Researcher: The target is a glycerophosphodiester phosphodiesterase from Gammaproteobacteria, possibly a single domain of it. The site spans helices, strands and loops, and the design is a 65-residue minibinder.

Target sequence: MQMGIGPDYHMLIEETSQPGNIKLTGMVQDAQQNKLVVHPYTVRSDKLPEYTPDVNQLYDALYNKAGVNGLFTDFPDKAVKFLNKE

Starting binder: DDDSYVPVLVTENHTVILFDRKTKKIRRISFVGKDKTVLSVIVKDDKANVYYEVNGKVYRETLNL

The predicted pose of the binder on its target:
Amino acid sequence: MQMGIGPDYHMLIEETSQPGNIKLTGMVQDAQQNKLVVHPYTVRSDKLPEYTPDVNQLYDALYNKAGVNGLFTDFPDKAVKFLNKE
Amino acid sequence: DDDSYVPVLVTENHTVILFDRKTKKIRRISFVGKDKTVLSVIVKDDKANVYYEVNGKVYRETLNL
């Protein structure tokens, strides 16, 4: 049986991050080394942090840079569109 | 090992979308009862284990992909 965590995604990315320069807190790596899947919440295209000014940058930061196993989003069509274009 | 399915968890209606990054295939898993809250989805060996909550209790539903 595999377990997981569902953190607020702000806990995965350093607040000092800038567009084009995403710095990770290391929480995803720590969780995955302990065999935990990571499903952060909540990606919203209408409420984005300053370090990812468009939602695709946030999906990229979480899916590809941080390497989360999945994520919660209020905009599923945008998430699928992002994943499809990769 | 090579887990190509990526869960997209929809908070609005408690549904699960599995996107296969390798094949671009989409599988939607819908929980029509509004009292089910999806907690996580773990994909392994062509199965999706959907963990959800109903009234404070955790359940698991396993679906073949």

Modeller: All structures and binding outcomes here are computed predictions, with no experiment behind them. Each variant is compared with the baseline, the best design up to that point.

Researcher: Could changing the binder with V6Q and R21S weaken the interaction?

Modeller: Yes, it is predicted to weaken it greatly, so neither change is kept. V6, on the binder's first strand, rests against target Y63, while loop residue R21 hydrogen-bonds to target N64 and forms a salt bridge with E86. The variant has no reliable placement. Glutamine is more polar than valine and serine is short and uncharged, so either could contribute.

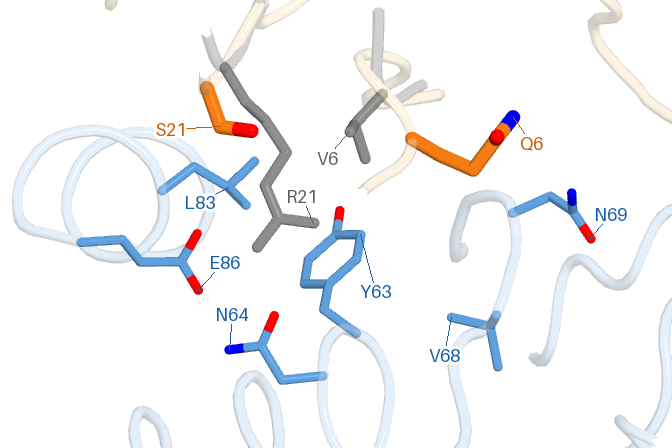
V6Q and R21S overlaid on the earlier pose near target Y63, N64 and E86, with old side chains gray, new ones orange and target residues blue. The close-ups each come from a single predicted structure, whose polar contacts are dashed; some don't hold up in repeat predictions, and the text doesn't count them.

Researcher: Weaker or stronger: the binder with V38Y and I42S?

Modeller: Weaker in the prediction, and the baseline stays. On the binder's fourth strand, V38 grazes target F72 and I42 packs against target Q2 and V37. The new pose is uncertain, so crowding by tyrosine and lost hydrophobic contact with serine are only possibilities.

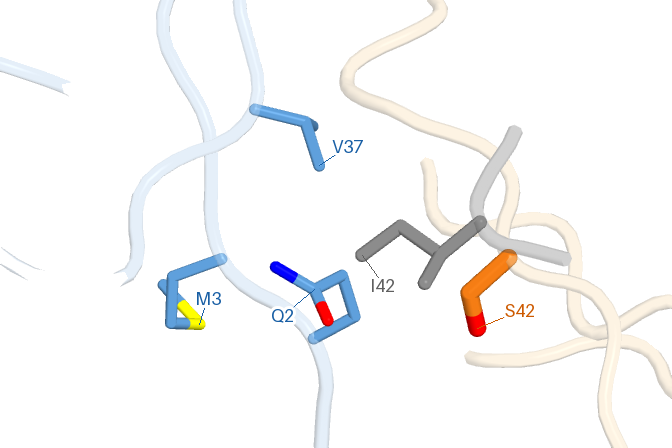
I42S beside target Q2, M3 and V37.

Researcher: What is the expected affinity change for L9W with I17M?

Modeller: A large predicted decrease, so both are dropped. Binder L9 nestles against target H39, L71 and F72 while its backbone pairs with L71 and T73. I17, on the binder's second strand, contacts target V80. No dependable pose emerges. Tryptophan may be too bulky for leucine's place, though methionine could share the blame.

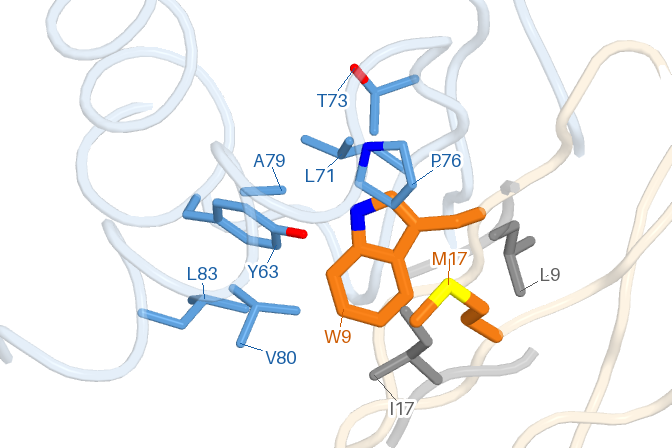
L9W and I17M with target L71, T73 and V80.

Researcher: Is the variant with V38L and S40A expected to keep, gain or lose binding?

Modeller: It is expected to keep it, leaving the baseline unchanged. The longer leucine packs against target F72, which valine only brushes, and binder position 40 stays at the edge of target H39. Elsewhere, binder T11 loses its backbone hydrogen bond to target T73, so gain and loss may cancel.

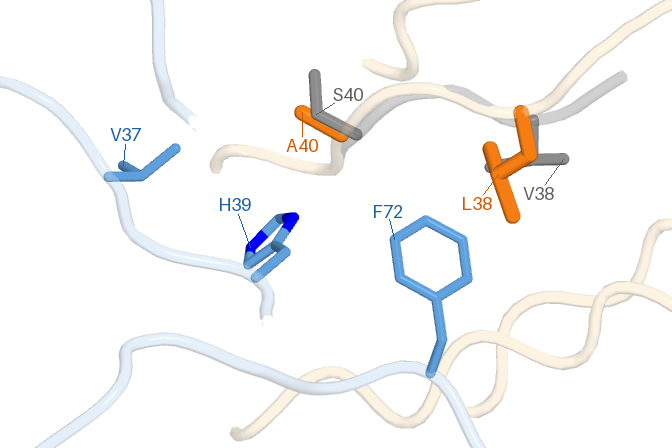
V38L and S40A near target V37, H39 and F72.

Researcher: Say whether L9I with F19I hurts or helps binding.

Modeller: It hurts predicted binding, and neither is retained. Binder L9 sits against target H39, L71 and F72, and second-strand F19 covers target helix residues V80, L83 and N84. The variant cannot be placed with confidence. Both positions remain hydrophobic, which suggests that shape or size matters at one or both.

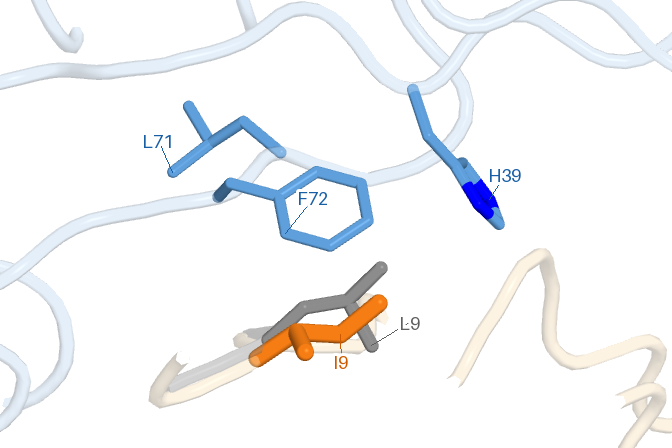
L9I among target H39, L71 and F72.

Researcher: Up, down or flat: how does P7V affect binding?

Modeller: Up, as modelled, and this becomes the baseline. Binder position 7 keeps its backbone hydrogen bonds to target Y63 and L71, gives up packing against G70, and adds a backbone bond to N69. Valine has the amide hydrogen that proline lacks, which plausibly extends the strand pairing. Binder V6 also gains contact with target L83, and binder I42 with target M3.

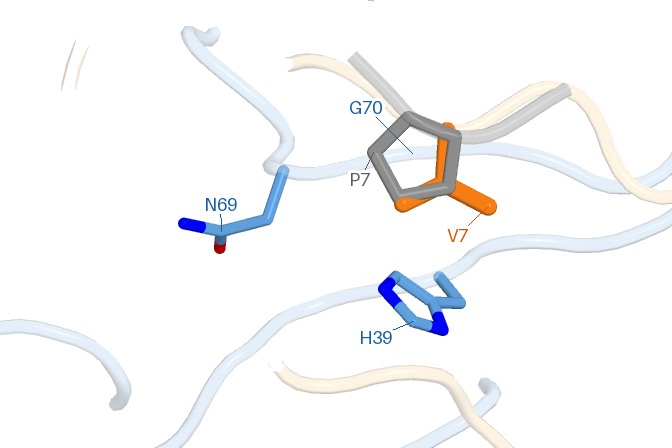
P7V beside target H39, N69 and G70.

Researcher: Could V7S with V10D weaken the interaction?

Modeller: Unlikely; it is predicted to strengthen it, and both changes carry forward. Binder S7 retains the backbone bonds and adds a hydrogen bond to target H39, while D10 lies against target P76 as valine does. Binder F19 loses contact with target V80, and binder I42 with target M3. Serine's small hydroxyl may suit the histidine, but the two changes cannot be credited separately.

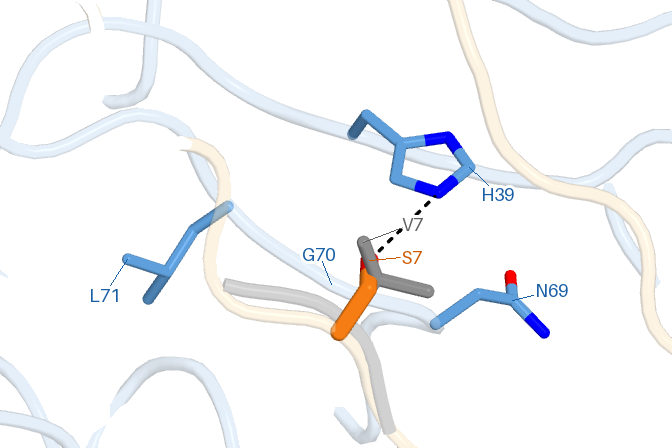
V7S with target H39, N69, G70 and L71.

Researcher: Weaker or stronger: the binder with T11E and R21L?

Modeller: Much weaker by prediction, so the baseline holds. Binder E11 still touches target F72 but loses threonine's backbone bond to T73 and hydrogen bond to D74, an acid that glutamate might repel. Binder L21 merely skims target L83, giving up arginine's links to N64 and E86. Either set of polar losses could matter.

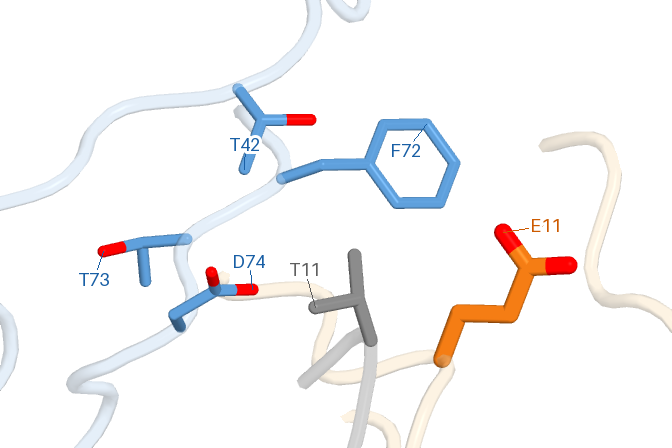
T11E near target F72, T73 and D74.

Researcher: What affinity change is expected from D10Y with V41Q?

Modeller: A large decrease is expected, and both are discarded. Binder Y10 contacts target D74 as well as P76. However, binder position 41 loses its backbone hydrogen bond to target H39, and binder S7 loses its bond to the same histidine. Disruption there may outweigh the added packing, though which change causes it is unresolved.

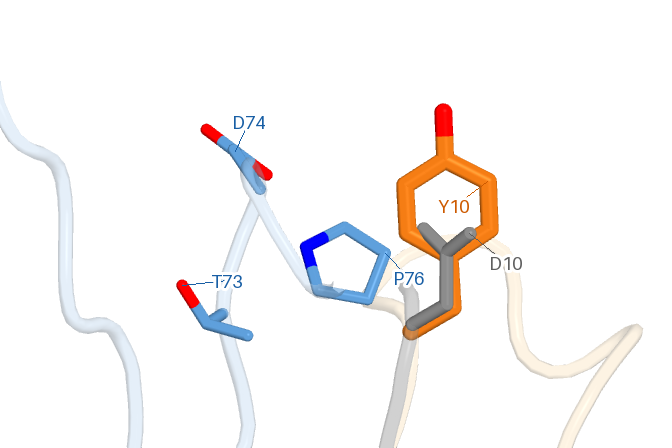
D10Y beside target T73, D74 and P76.

Researcher: Should the variant with L9A and N49K keep, gain or lose binding?

Modeller: It is predicted to lose a great deal, so the baseline stands. Binder A9 preserves the backbone pairing and contact with target F72, but no longer reaches H39 or L71 for packing. Binder V38 gains contact with target F72. Since binder position 49 has no lasting target contact either way, the missing leucine bulk is the likelier cause.

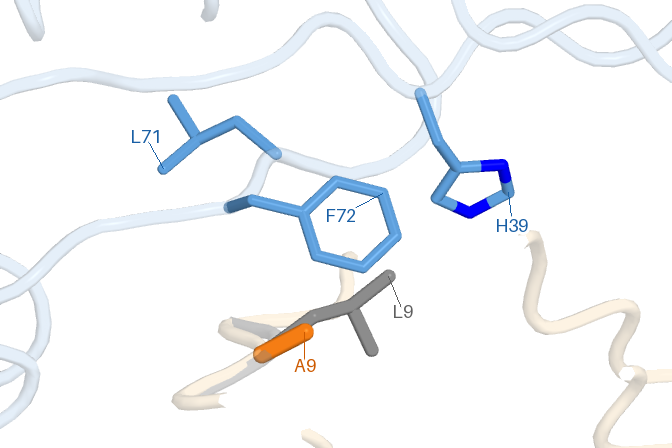
L9A facing target H39, L71 and F72.

Researcher: Does R21S with N49S hurt or help?

Modeller: It hurts modelled binding, and neither goes forward. Binder S21 cannot replace arginine's bonds to target N64 and E86, and binder K24 loses its hydrogen bond to the backbone of target N84. Binder position 49 remains out of steady contact. This suggests that arginine's reach and charge help secure the loop, although it is not changed alone.

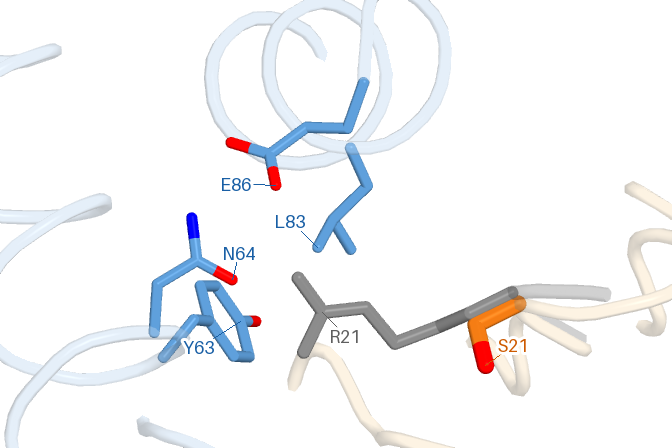
R21S near target N64, L83 and E86.

Researcher: Up, down or flat for L39R?

Modeller: Predicted binding is flat, so the change is not adopted. Binder L39 only brushes target F72, and arginine brushes target H39 and F72. Binder I42 and Y51 gain packing against target M3 without evident benefit. This position seems peripheral enough to tolerate a charge.

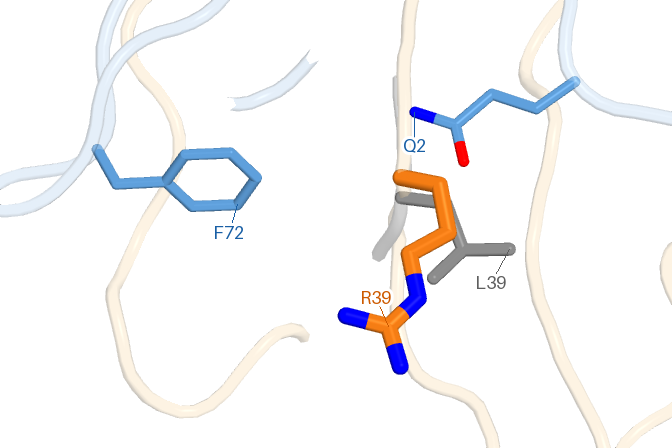
L39R with target Q2 and F72.

Researcher: Could I26V with Y51R weaken the interaction?

Modeller: Unlikely; it is expected to stay similar, and the baseline remains. Binder position 26 has only glancing contact with target V80 either way. Binder position 51 trades a faint touch on target Q2 for one on G4, and binder R60 picks up target M1. Such marginal contacts probably contribute little.

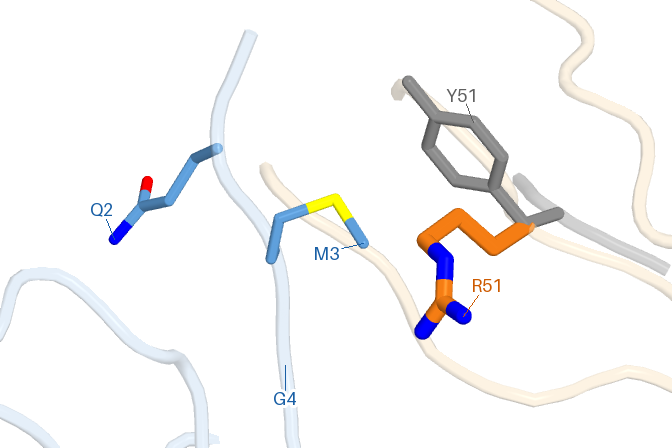
Y51R near target Q2, M3 and G4.

Researcher: Weaker or stronger: the binder with D10L?

Modeller: Far weaker in the prediction, so aspartate stays. Binder D10 rests against target P76, whereas L10 packs against target F72 and bonds to the backbone of L71 and T73, the role binder L9 has in the baseline. L9 loses its packing with target H39 and L71, and binder I42 loses target V37. I infer that a second leucine encourages the strand to slip out of register.

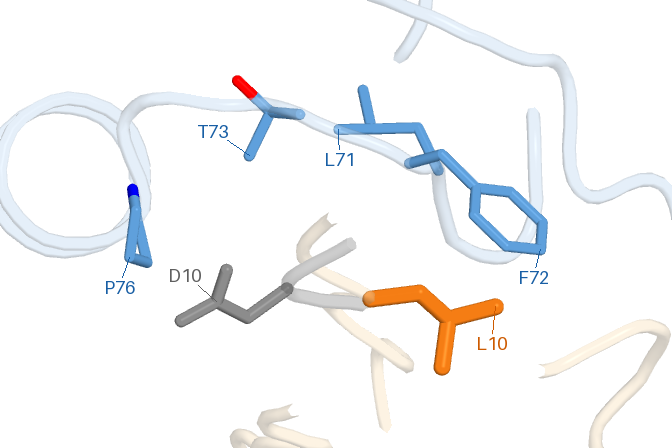
D10L with target L71, F72, T73 and P76.

Researcher: What is the expected affinity change for Y5A with Y51Q?

Modeller: A predicted decrease, so both tyrosines remain. Binder position 5 grazes target N69 before and after, position 51 loses its light touch on target Q2, and binder I42 gains target M3. These small differences do not explain the decline.

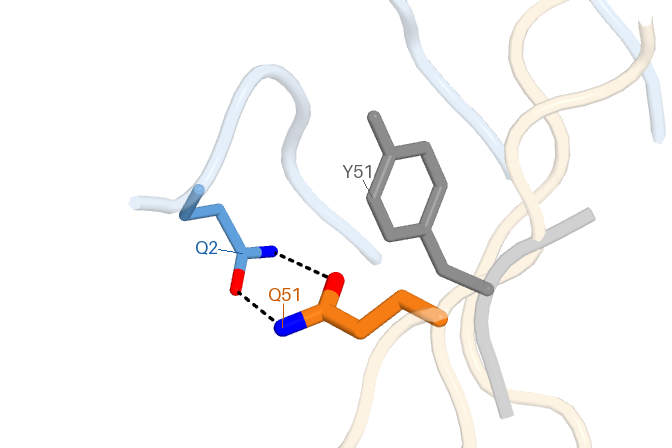
Y51Q beside target Q2.

Researcher: Is V58R with L63F expected to keep, gain or lose binding?

Modeller: It is expected to gain, and the pair joins the baseline. Both positions lie on the binder's sixth strand and start without steady target contact. R58 just reaches target Q2, while F63 still makes no lasting contact. The interface offers no clear explanation, and neither change can be singled out.

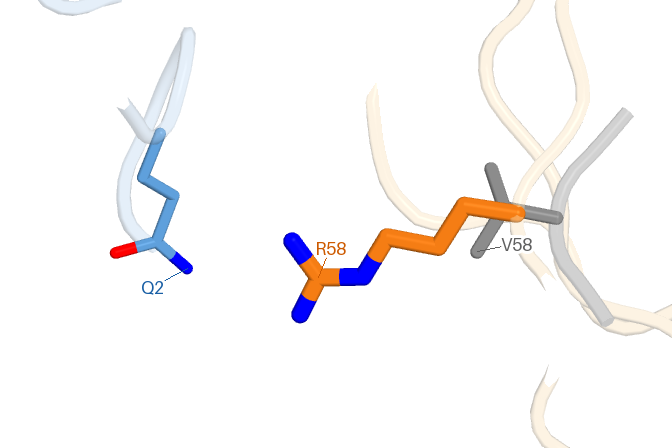
V58R near target Q2.

Researcher: Say whether L9R with K24W hurts or helps.

Modeller: It hurts predicted binding severely, and both are rejected. In the baseline, binder L9 fits against target H39, L71 and F72, and binder K24 hydrogen-bonds to the backbone of target N84 and E86. The variant has no trustworthy pose. Arginine would bring charge to a largely nonpolar patch, and tryptophan lacks lysine's flexible amine, so both may be costly.

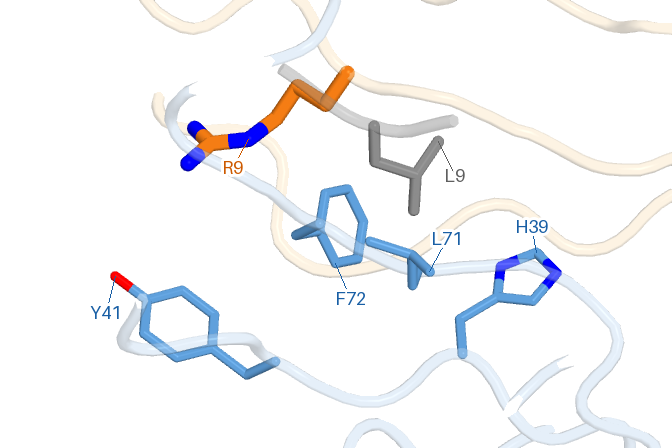
L9R among target H39, Y41, L71 and F72.

Researcher: Up, down or flat: how does F19A with I42Q affect binding?

Modeller: Flat, as computed, so the baseline is retained. Binder F19's packing against target L83 and N84 dwindles to slight contact with L83, and binder Q42 only skims target M3 and V37, where isoleucine packs. A new hydrogen bond from binder S40 to the backbone of target Q2 may compensate.

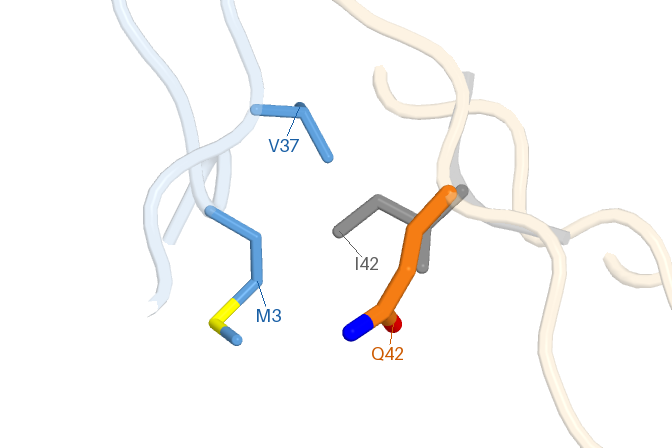
I42Q beside target M3 and V37.

Researcher: Which design is best overall?

Modeller: The one carrying P7S, V10D, V58R and L63F. It is predicted to bind far better than the start, with a confidently modelled interface.

Final binder: DDDSYVSVLDTENHTVILFDRKTKKIRRISFVGKDKTVLSVIVKDDKANVYYEVNGKRYRETFNL

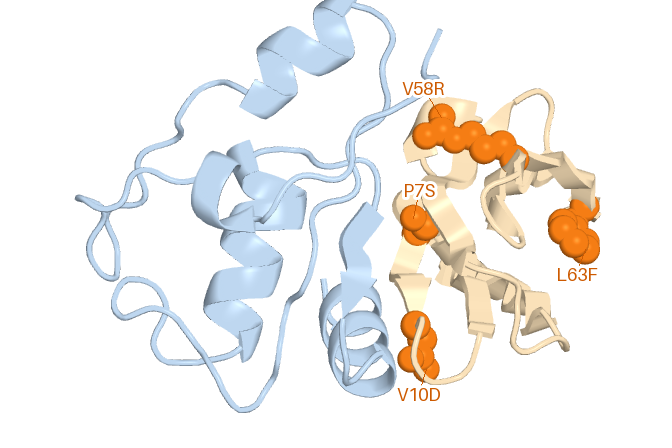
The whole final complex, with the target pale blue, the binder pale orange and side chains that differ from the start as orange spheres.

Researcher: What does this target want from a binder?

Modeller: The predictions favor a first strand that pairs with the backbone of target N69, L71 and T73. At binder position 7, valine outperforms proline, and serine additionally reaches target H39. At binder position 9, they favor leucine against target H39, L71 and F72. Every variant with a smaller, bulkier, differently branched or charged residue there fares worse, though each carries a second change. Binder position 10 accommodates aspartate beside target P76, while leucine appears to displace the strand.

Around that strand, the favored design keeps hydrophobic V6, V8 and I17 against the target's helices, T11 beside target F72, and the backbone of V41 bonded to target H39. Long, positively charged binder residues supply the polar links: R21 to target N64 and E86, and K24 to the target backbone. Binder F19 and I42 add packing but can be replaced together at little predicted cost, and binder R58 and F63 help as a pair for unclear reasons. Above all, the predictions argue against proline at binder position 7, leucine at 10, and giving up L9 or R21.